# Shaping a minibinder interface with ClpC

The starting design was a 91-residue minibinder that laid its second helix against ClpC, the ATP-binding subunit of the ATP-dependent Clp protease from Nocardiopsaceae.

Target sequence: MFERFTEGARTAVVSAQSAAHELGDGRIGTEHVLLGLVGGASGSAARALAEHGAGPEEVRGAVRALERGHPAPRRGLFGRRHLPFTRTAKKALELALREAIRLNGRGAPIRTGHVLLGLLRAEGRGAEALARLGADRAALRGTAERLLREA

Starting binder: MSSSSSSIMKALAKKFKKKLRKKVKKNGKDPESYQFDVDEDYDEMDILLKMMISVDKLFPKEEVEKLFKKLEEAGGDPEKMAKLFIEFLEQ

Modelled complex:
Amino acid sequence: MFERFTEGARTAVVSAQSAAHELGDGRIGTEHVLLGLVGGASGSAARALAEHGAGPEEVRGAVRALERGHPAPRRGLFGRRHLPFTRTAKKALELALREAIRLNGRGAPIRTGHVLLGLLRAEGRGAEALARLGADRAALRGTAERLLREA
Amino acid sequence: MSSSSSSIMKALAKKFKKKLRKKVKKNGKDPESYQFDVDEDYDEMDILLKMMISVDKLFPKEEVEKLFKKLEEAGGDPEKMAKLFIEFLEQ
């Protein structure tokens, strides 16, 4: 599954861990994956998000406004350990594979736009953050699909 | 009820951690800054994602790309992918 991620999609997942650390969260959720997606400047996810007013600052603000779901346990001296993913975040990544197959065929690489579509289908805290920004889910899905078909 | 595939993946994760610590030291970096830890509650996907994050953070992009091309040959088999991550650290 994740062996088919593009470099951009892998970078988004790696950045999601950093985002969770920066926010003091003990798990990597779809809200952190979303932060990683929006930071990938030229990726299909960031482009789709930008068309809907969901740039890096807007998404960061919306994620910070969410009620805290998974606060980090009391930190030791080493605050950079690997964090577990939430069930919903793992589901979003699994659905990204299904979106890549549906839109681009078997063997297609999983791009950041597919991860965004998987995130929207998983209906986790990342999708909640986008709803708070007023991003229409169906319209955002349509934009991402258009960009992925043009790639 | 226990899963033998989960037990094998946790053994591979421990082997990966040991090899990662050695590789980080050999590259002149602090292994305490790049710890790889696996909780008993982690499933195969957690383990593989953490392996991916570890190598993507610590190694040059060109080498990581070559690894991921090899991972495609595993056909999605979690144990084969974990073994390829370990082999990557043994280079």

All structures were predicted, and all binding outcomes were computed from them rather than measured.

On helix 2, binder residues M45, L48, L49, M52 and I53 covered a hydrophobic patch that included target F2, V13, V14, F85 and L93. At one end, binder D43 and D46 formed salt bridges with target K90; at the other, binder D56 and E65 paired with target R10. Each round made replacements in the best binder so far, called the reference.

## Helix 2 and its flanks

Round 1 combined Y42M, D46F and E72K. Y42 had rested on target P84, D46 had paired with target K90, and E72 had grazed target E3. Carrying these replacements, the binder was predicted to be far weaker than the reference. It could not be placed reliably on the target. Loss of the D46 salt bridge may have contributed, though the three effects were inseparable.

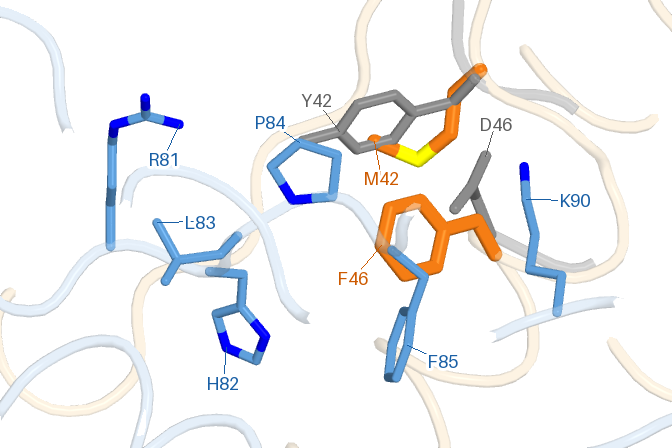
D46F and Y42M overlaid on the reference pose near target P84, F85 and K90, with old side chains gray, new ones orange and target residues blue. The close-ups each come from a single predicted structure, whose polar contacts are dashed; the discussion ignores those that don't recur across predictions.

Round 2 made M52L, where methionine had touched target F2, R10 and V13. The replacement greatly impaired predicted binding. Leucine retained only target F2, suggesting that its shorter, branched side chain could not span the same surface.

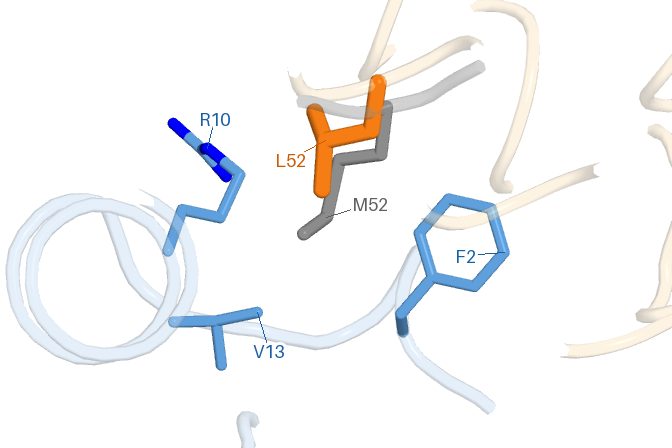
M52L beside target F2, R10 and V13.

Round 3 introduced D43N at the loop aspartate paired with target K90. The computed result was a large regression from the reference, with no dependable bound arrangement. Asparagine is similar in size but neutral, so the negative charge was probably what mattered.

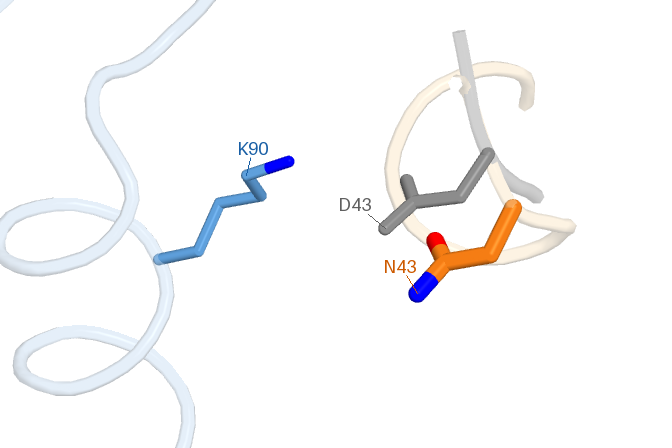
D43N beside target K90.

Round 4 joined I53W, S54N and D56W. I53 had contacted target V14, Q17 and F85, S54 had brushed target H82, and D56 had met target R10 and V14. With these made, binding was expected to be much poorer. No convincing complex emerged, perhaps because two bulky tryptophans crowded the helix face.

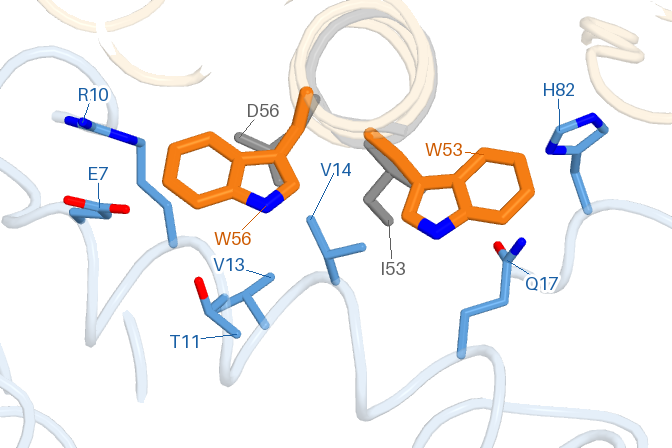
I53W and D56W among target R10, V13, V14, Q17 and H82.

Round 5 tried I53F at the same isoleucine, with K57T and K61M, whose lysines had touched target V14 and E7 respectively. The prediction placed this variant far below the reference and left its position uncertain. An aromatic ring may again have been too large at 53, although either lysine replacement could have been responsible.

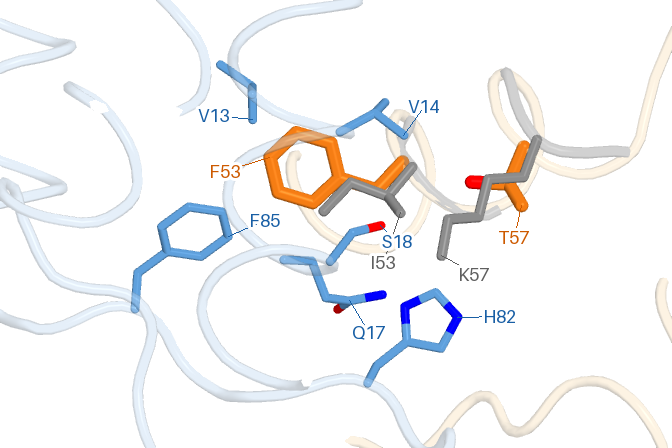
I53F and K57T overlaid on the reference pose near target V14, Q17 and F85.

Round 6 made D56Q, where aspartate had paired with target R10 and leaned on target V14. Carrying glutamine, the binder was predicted to be stronger, and it became the reference. Q56 hydrogen-bonded to target E7, R10 and T11 while lying against target R10 and V14. Binder L49, I53 and E72 also gained contacts with target F2, V13 and E3 respectively. Aspartate, being both short and charged, may have been less suited to a site flanked by a glutamate and a valine.

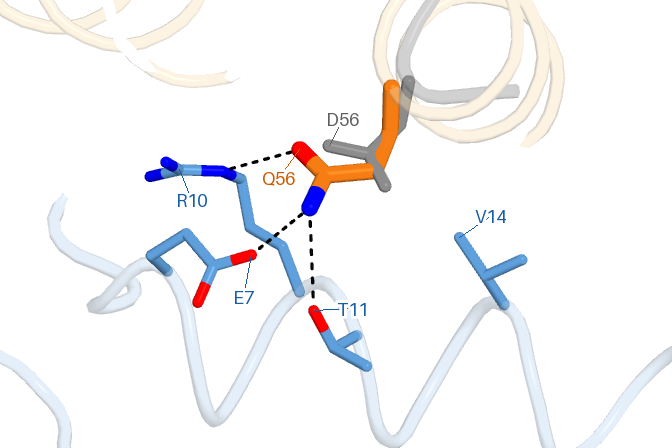
D56Q among target E7, R10, T11 and V14.

## The target's N-terminus and the edges of the patch

Round 7 introduced M81Q in helix 4, where methionine had touched target F2 and E3. It made little difference to predicted binding and was not kept. Glutamine retained only target E3, which binder L71 now also touched, while binder Y42 and D46 lost hydrogen bonds to the target backbone. Position 81 apparently did not need a hydrophobic side chain.

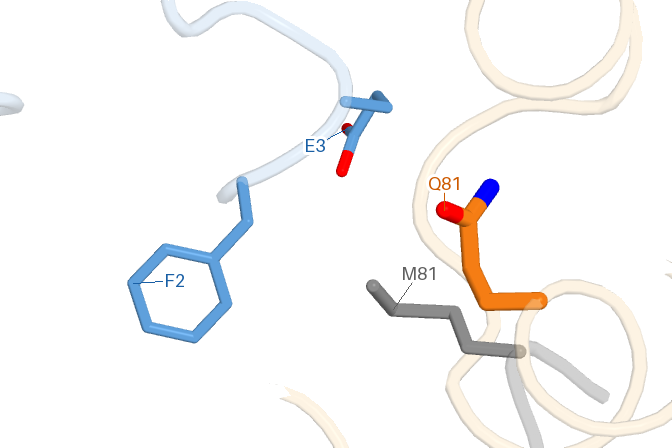
M81Q beside target F2 and E3.

Round 8 combined D37N, D46N and E72K. D37 had grazed target H82; D46 had engaged target P84, K90 and the F85 backbone; E72 had touched target E3 and paired with target R4. The modelled result was a regression. N37 had no steady partner, and N46 and K72 lacked the salt bridges, though N46 kept its backbone hydrogen bond. Binder Q56 also lost its bond to target T11. Reduced charge pairing was a plausible cause.

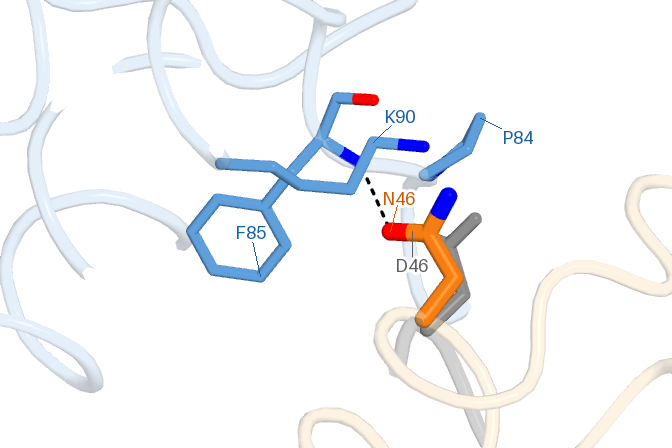
D46N beside target P84, F85 and K90.

Round 9 made D43Q, M45L and L48I. D43 had paired with target K90, M45 had contacted target M1, K90, L93 and E94, and L48 had touched target F2. With these made, binding was expected to be far poorer, and no reliable placement was found. Losing the charge at 43 might have sufficed, as in round 3.

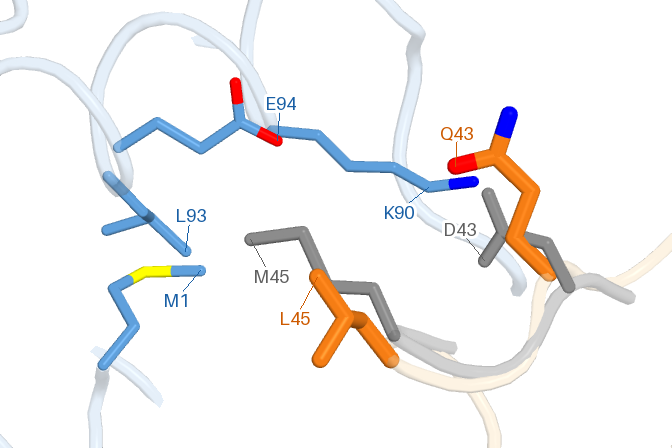
M45L and D43Q overlaid on the reference pose near target M1, K90, L93 and E94.

Round 10 joined L20Y and S33A, at positions without steady target contacts, to M81Q, at the methionine on target F2 and E3. The prediction placed it about level with the reference, which stayed. Y20 and A33 remained unengaged, while Q81 touched target F2 and hydrogen-bonded to target E3. That bond seemingly added little.

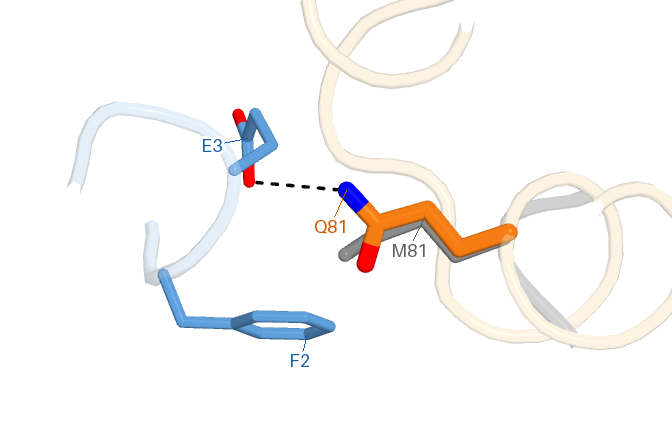
M81Q beside target F2 and E3.

Round 11 combined E32K, Q56E and M81Q. E32 had brushed target R80, Q56 had bonded to target E7, R10 and T11, and M81 had touched target F2 and E3. Carrying these, the binder was predicted to be little different, and the reference stood. K32 grazed target F78, Q81 retained target E3, and E56 exchanged the hydrogen bonds for a salt bridge to target R10. Glutamate's extra reach may have made a charge acceptable here.

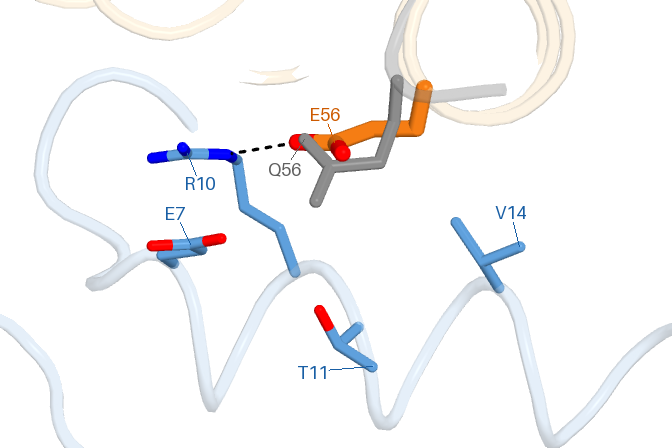
Q56E among target E7, R10, T11 and V14.

## Around target H82 and K90

Round 12 made D37N, Y42D and E79K. D37 had grazed target H82, Y42 had touched target P84 and bonded to the target H82 backbone, and E79 had no steady partner. Together they improved predicted binding, and all three entered the reference. N37 now lay against target R81 and bonded to the target H82 backbone, while D42 and K79 made no steady contacts. Binder I53 and S54 also engaged target H82, although D46 left target P84 and F85. The binder loop may have settled more favorably, but no single replacement could be credited.

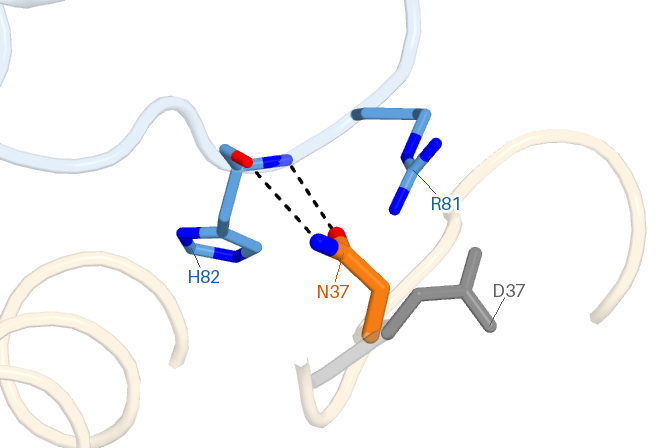
D37N beside target R81 and H82.

Round 13 combined L20Y, D46N and E72K. L20 had no steady partner, while D46 and E72 had paired with target K90 and R4 respectively. The computed result was a step down from the reference. Y20 stayed unengaged, N46 shifted to target P84 and the F85 backbone, and K72 still touched target E3 and R4. Both salt bridges disappeared, as in round 8, suggesting a shared cause.

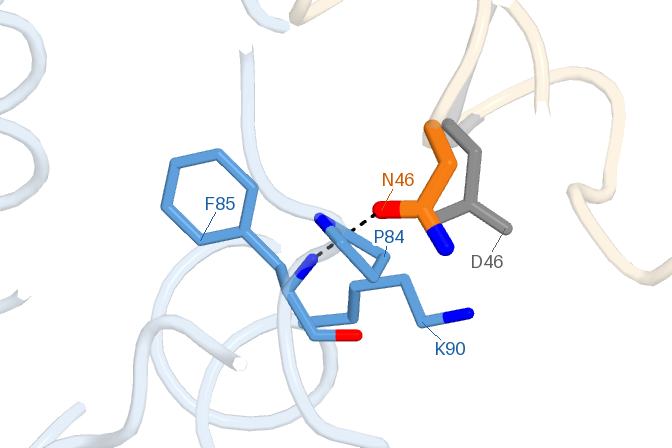
D46N beside target P84, F85 and K90.

Round 14 introduced F36E, M45L and K50H. F36 had brushed target H82, K50 had rested on it, and M45 had contacted target M1, K90, L93 and E94. With these made, binding was expected to be comparable, so none was kept. E36 met target R80, R81 and H82, and H50 added target F85 and a bond to the target L83 backbone. L45 traded target L93 and E94 for target F2, and binder Y34 left target H82. Gains and losses may have cancelled.

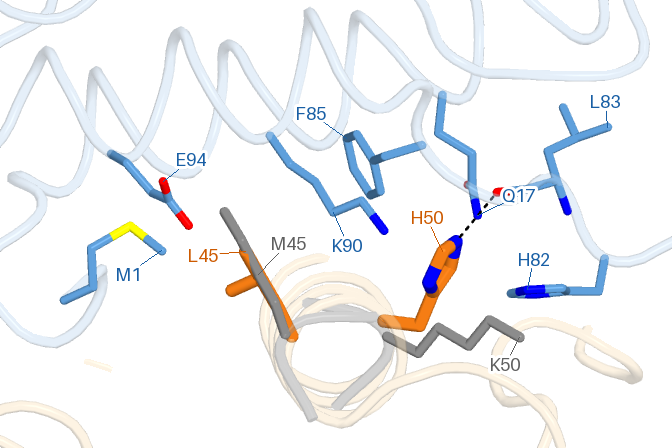
M45L and K50H among target M1, H82, L83, F85, K90 and E94.

## Helix 3 and the target's R4 and R10

Round 15 joined Q56N, E72K and M81Q. Q56 had bonded to target E7, R10 and T11, E72 had paired with target R4, and M81 had touched target E3. The prediction placed the variant roughly level with the reference, which was retained. N56 engaged only target R10, K72 and Q81 touched target E3, and binder K61 gained a salt bridge to target E7. Glutamine's full network thus seemed dispensable in this combination.

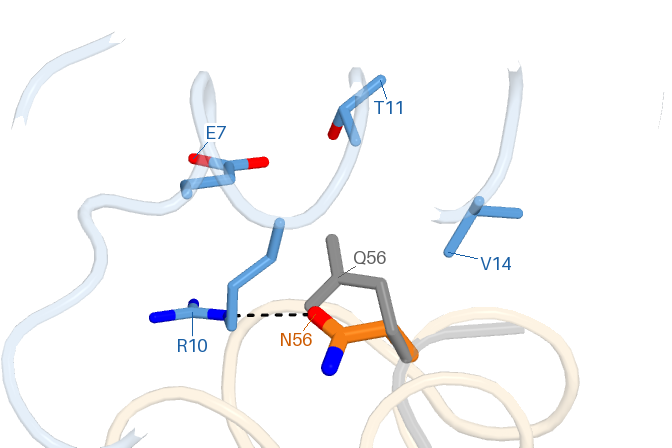
Q56N among target E7, R10, T11 and V14.

Round 16 made D43L, F68S and E72P. D43 had paired with target K90, F68 had lain against target E3 and R10, and E72 had engaged target E3 and R4. Carrying these, the binder was predicted to be far weaker, with no trustworthy bound structure. The lost charge at 43, the missing aromatic ring and a proline within helix 3 were all plausible causes.

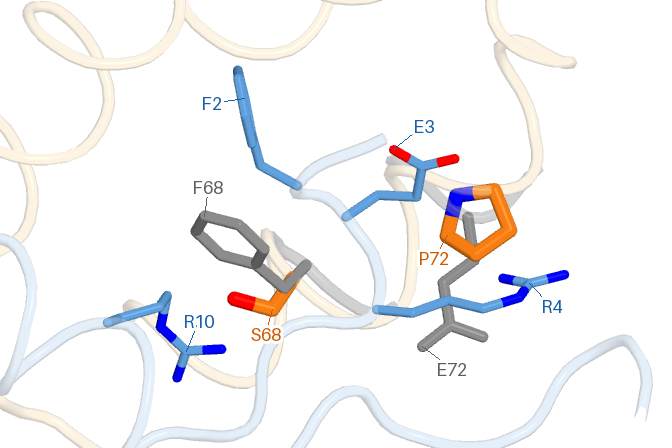
E72P and F68S overlaid on the reference pose near target F2, E3, R4 and R10.

Round 17 tested E72K alone, at the glutamate that had touched target E3 and paired with target R4. It made no appreciable difference to predicted binding and was not kept. Lysine retained only target E3, so this salt bridge appeared expendable. That made D46N the likelier cause of the declines in rounds 8 and 13, although it was never tested alone.

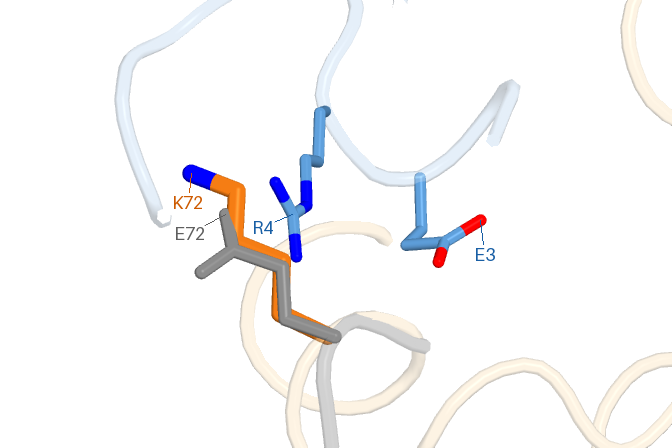
E72K beside target E3 and R4.

## The interface as a whole

The best design came from round 12 and carried D37N, Y42D, D56Q and E79K. It was predicted to bind far better than the starting design, with a confidently modelled interface.

Final binder: MSSSSSSIMKALAKKFKKKLRKKVKKNGKDPESYQFNVDEDDDEMDILLKMMISVQKLFPKEEVEKLFKKLEEAGGDPKKMAKLFIEFLEQ

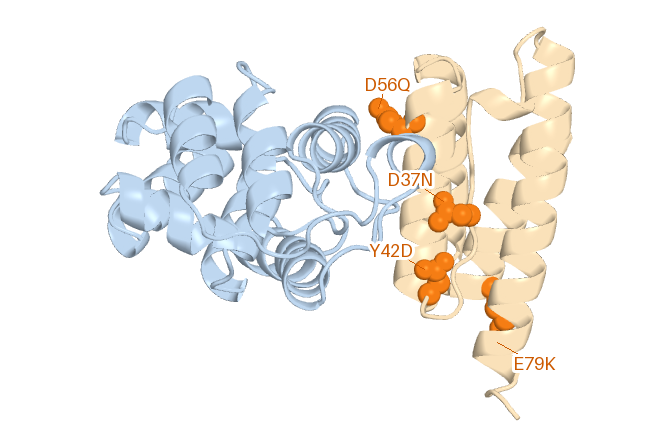
The final complex, with the target pale blue, the binder pale orange and side chains that differ from the start as orange spheres.

The predictions favored a hydrophobic helix face, formed by binder positions 45, 48, 49, 52 and 53, over target F2, V13, V14, F85 and L93. Single replacements gave the clearest support to a long, flexible methionine at binder 52, a negative charge at binder 43 facing target K90, and glutamine over aspartate at binder 56. Glutamate and asparagine were also tolerated at 56 in combinations.

Less directly, the predictions favored keeping binder D46 near target K90, isoleucine at binder 53, and a loop containing N37 against target R81 and H82. Binder positions 72 and 81 accepted lysine and glutamine respectively. The changes to avoid were leucine at 52 and a neutral residue at 43, and probably also charge loss at 46, aromatic bulk at 53 and disruption of helix 3.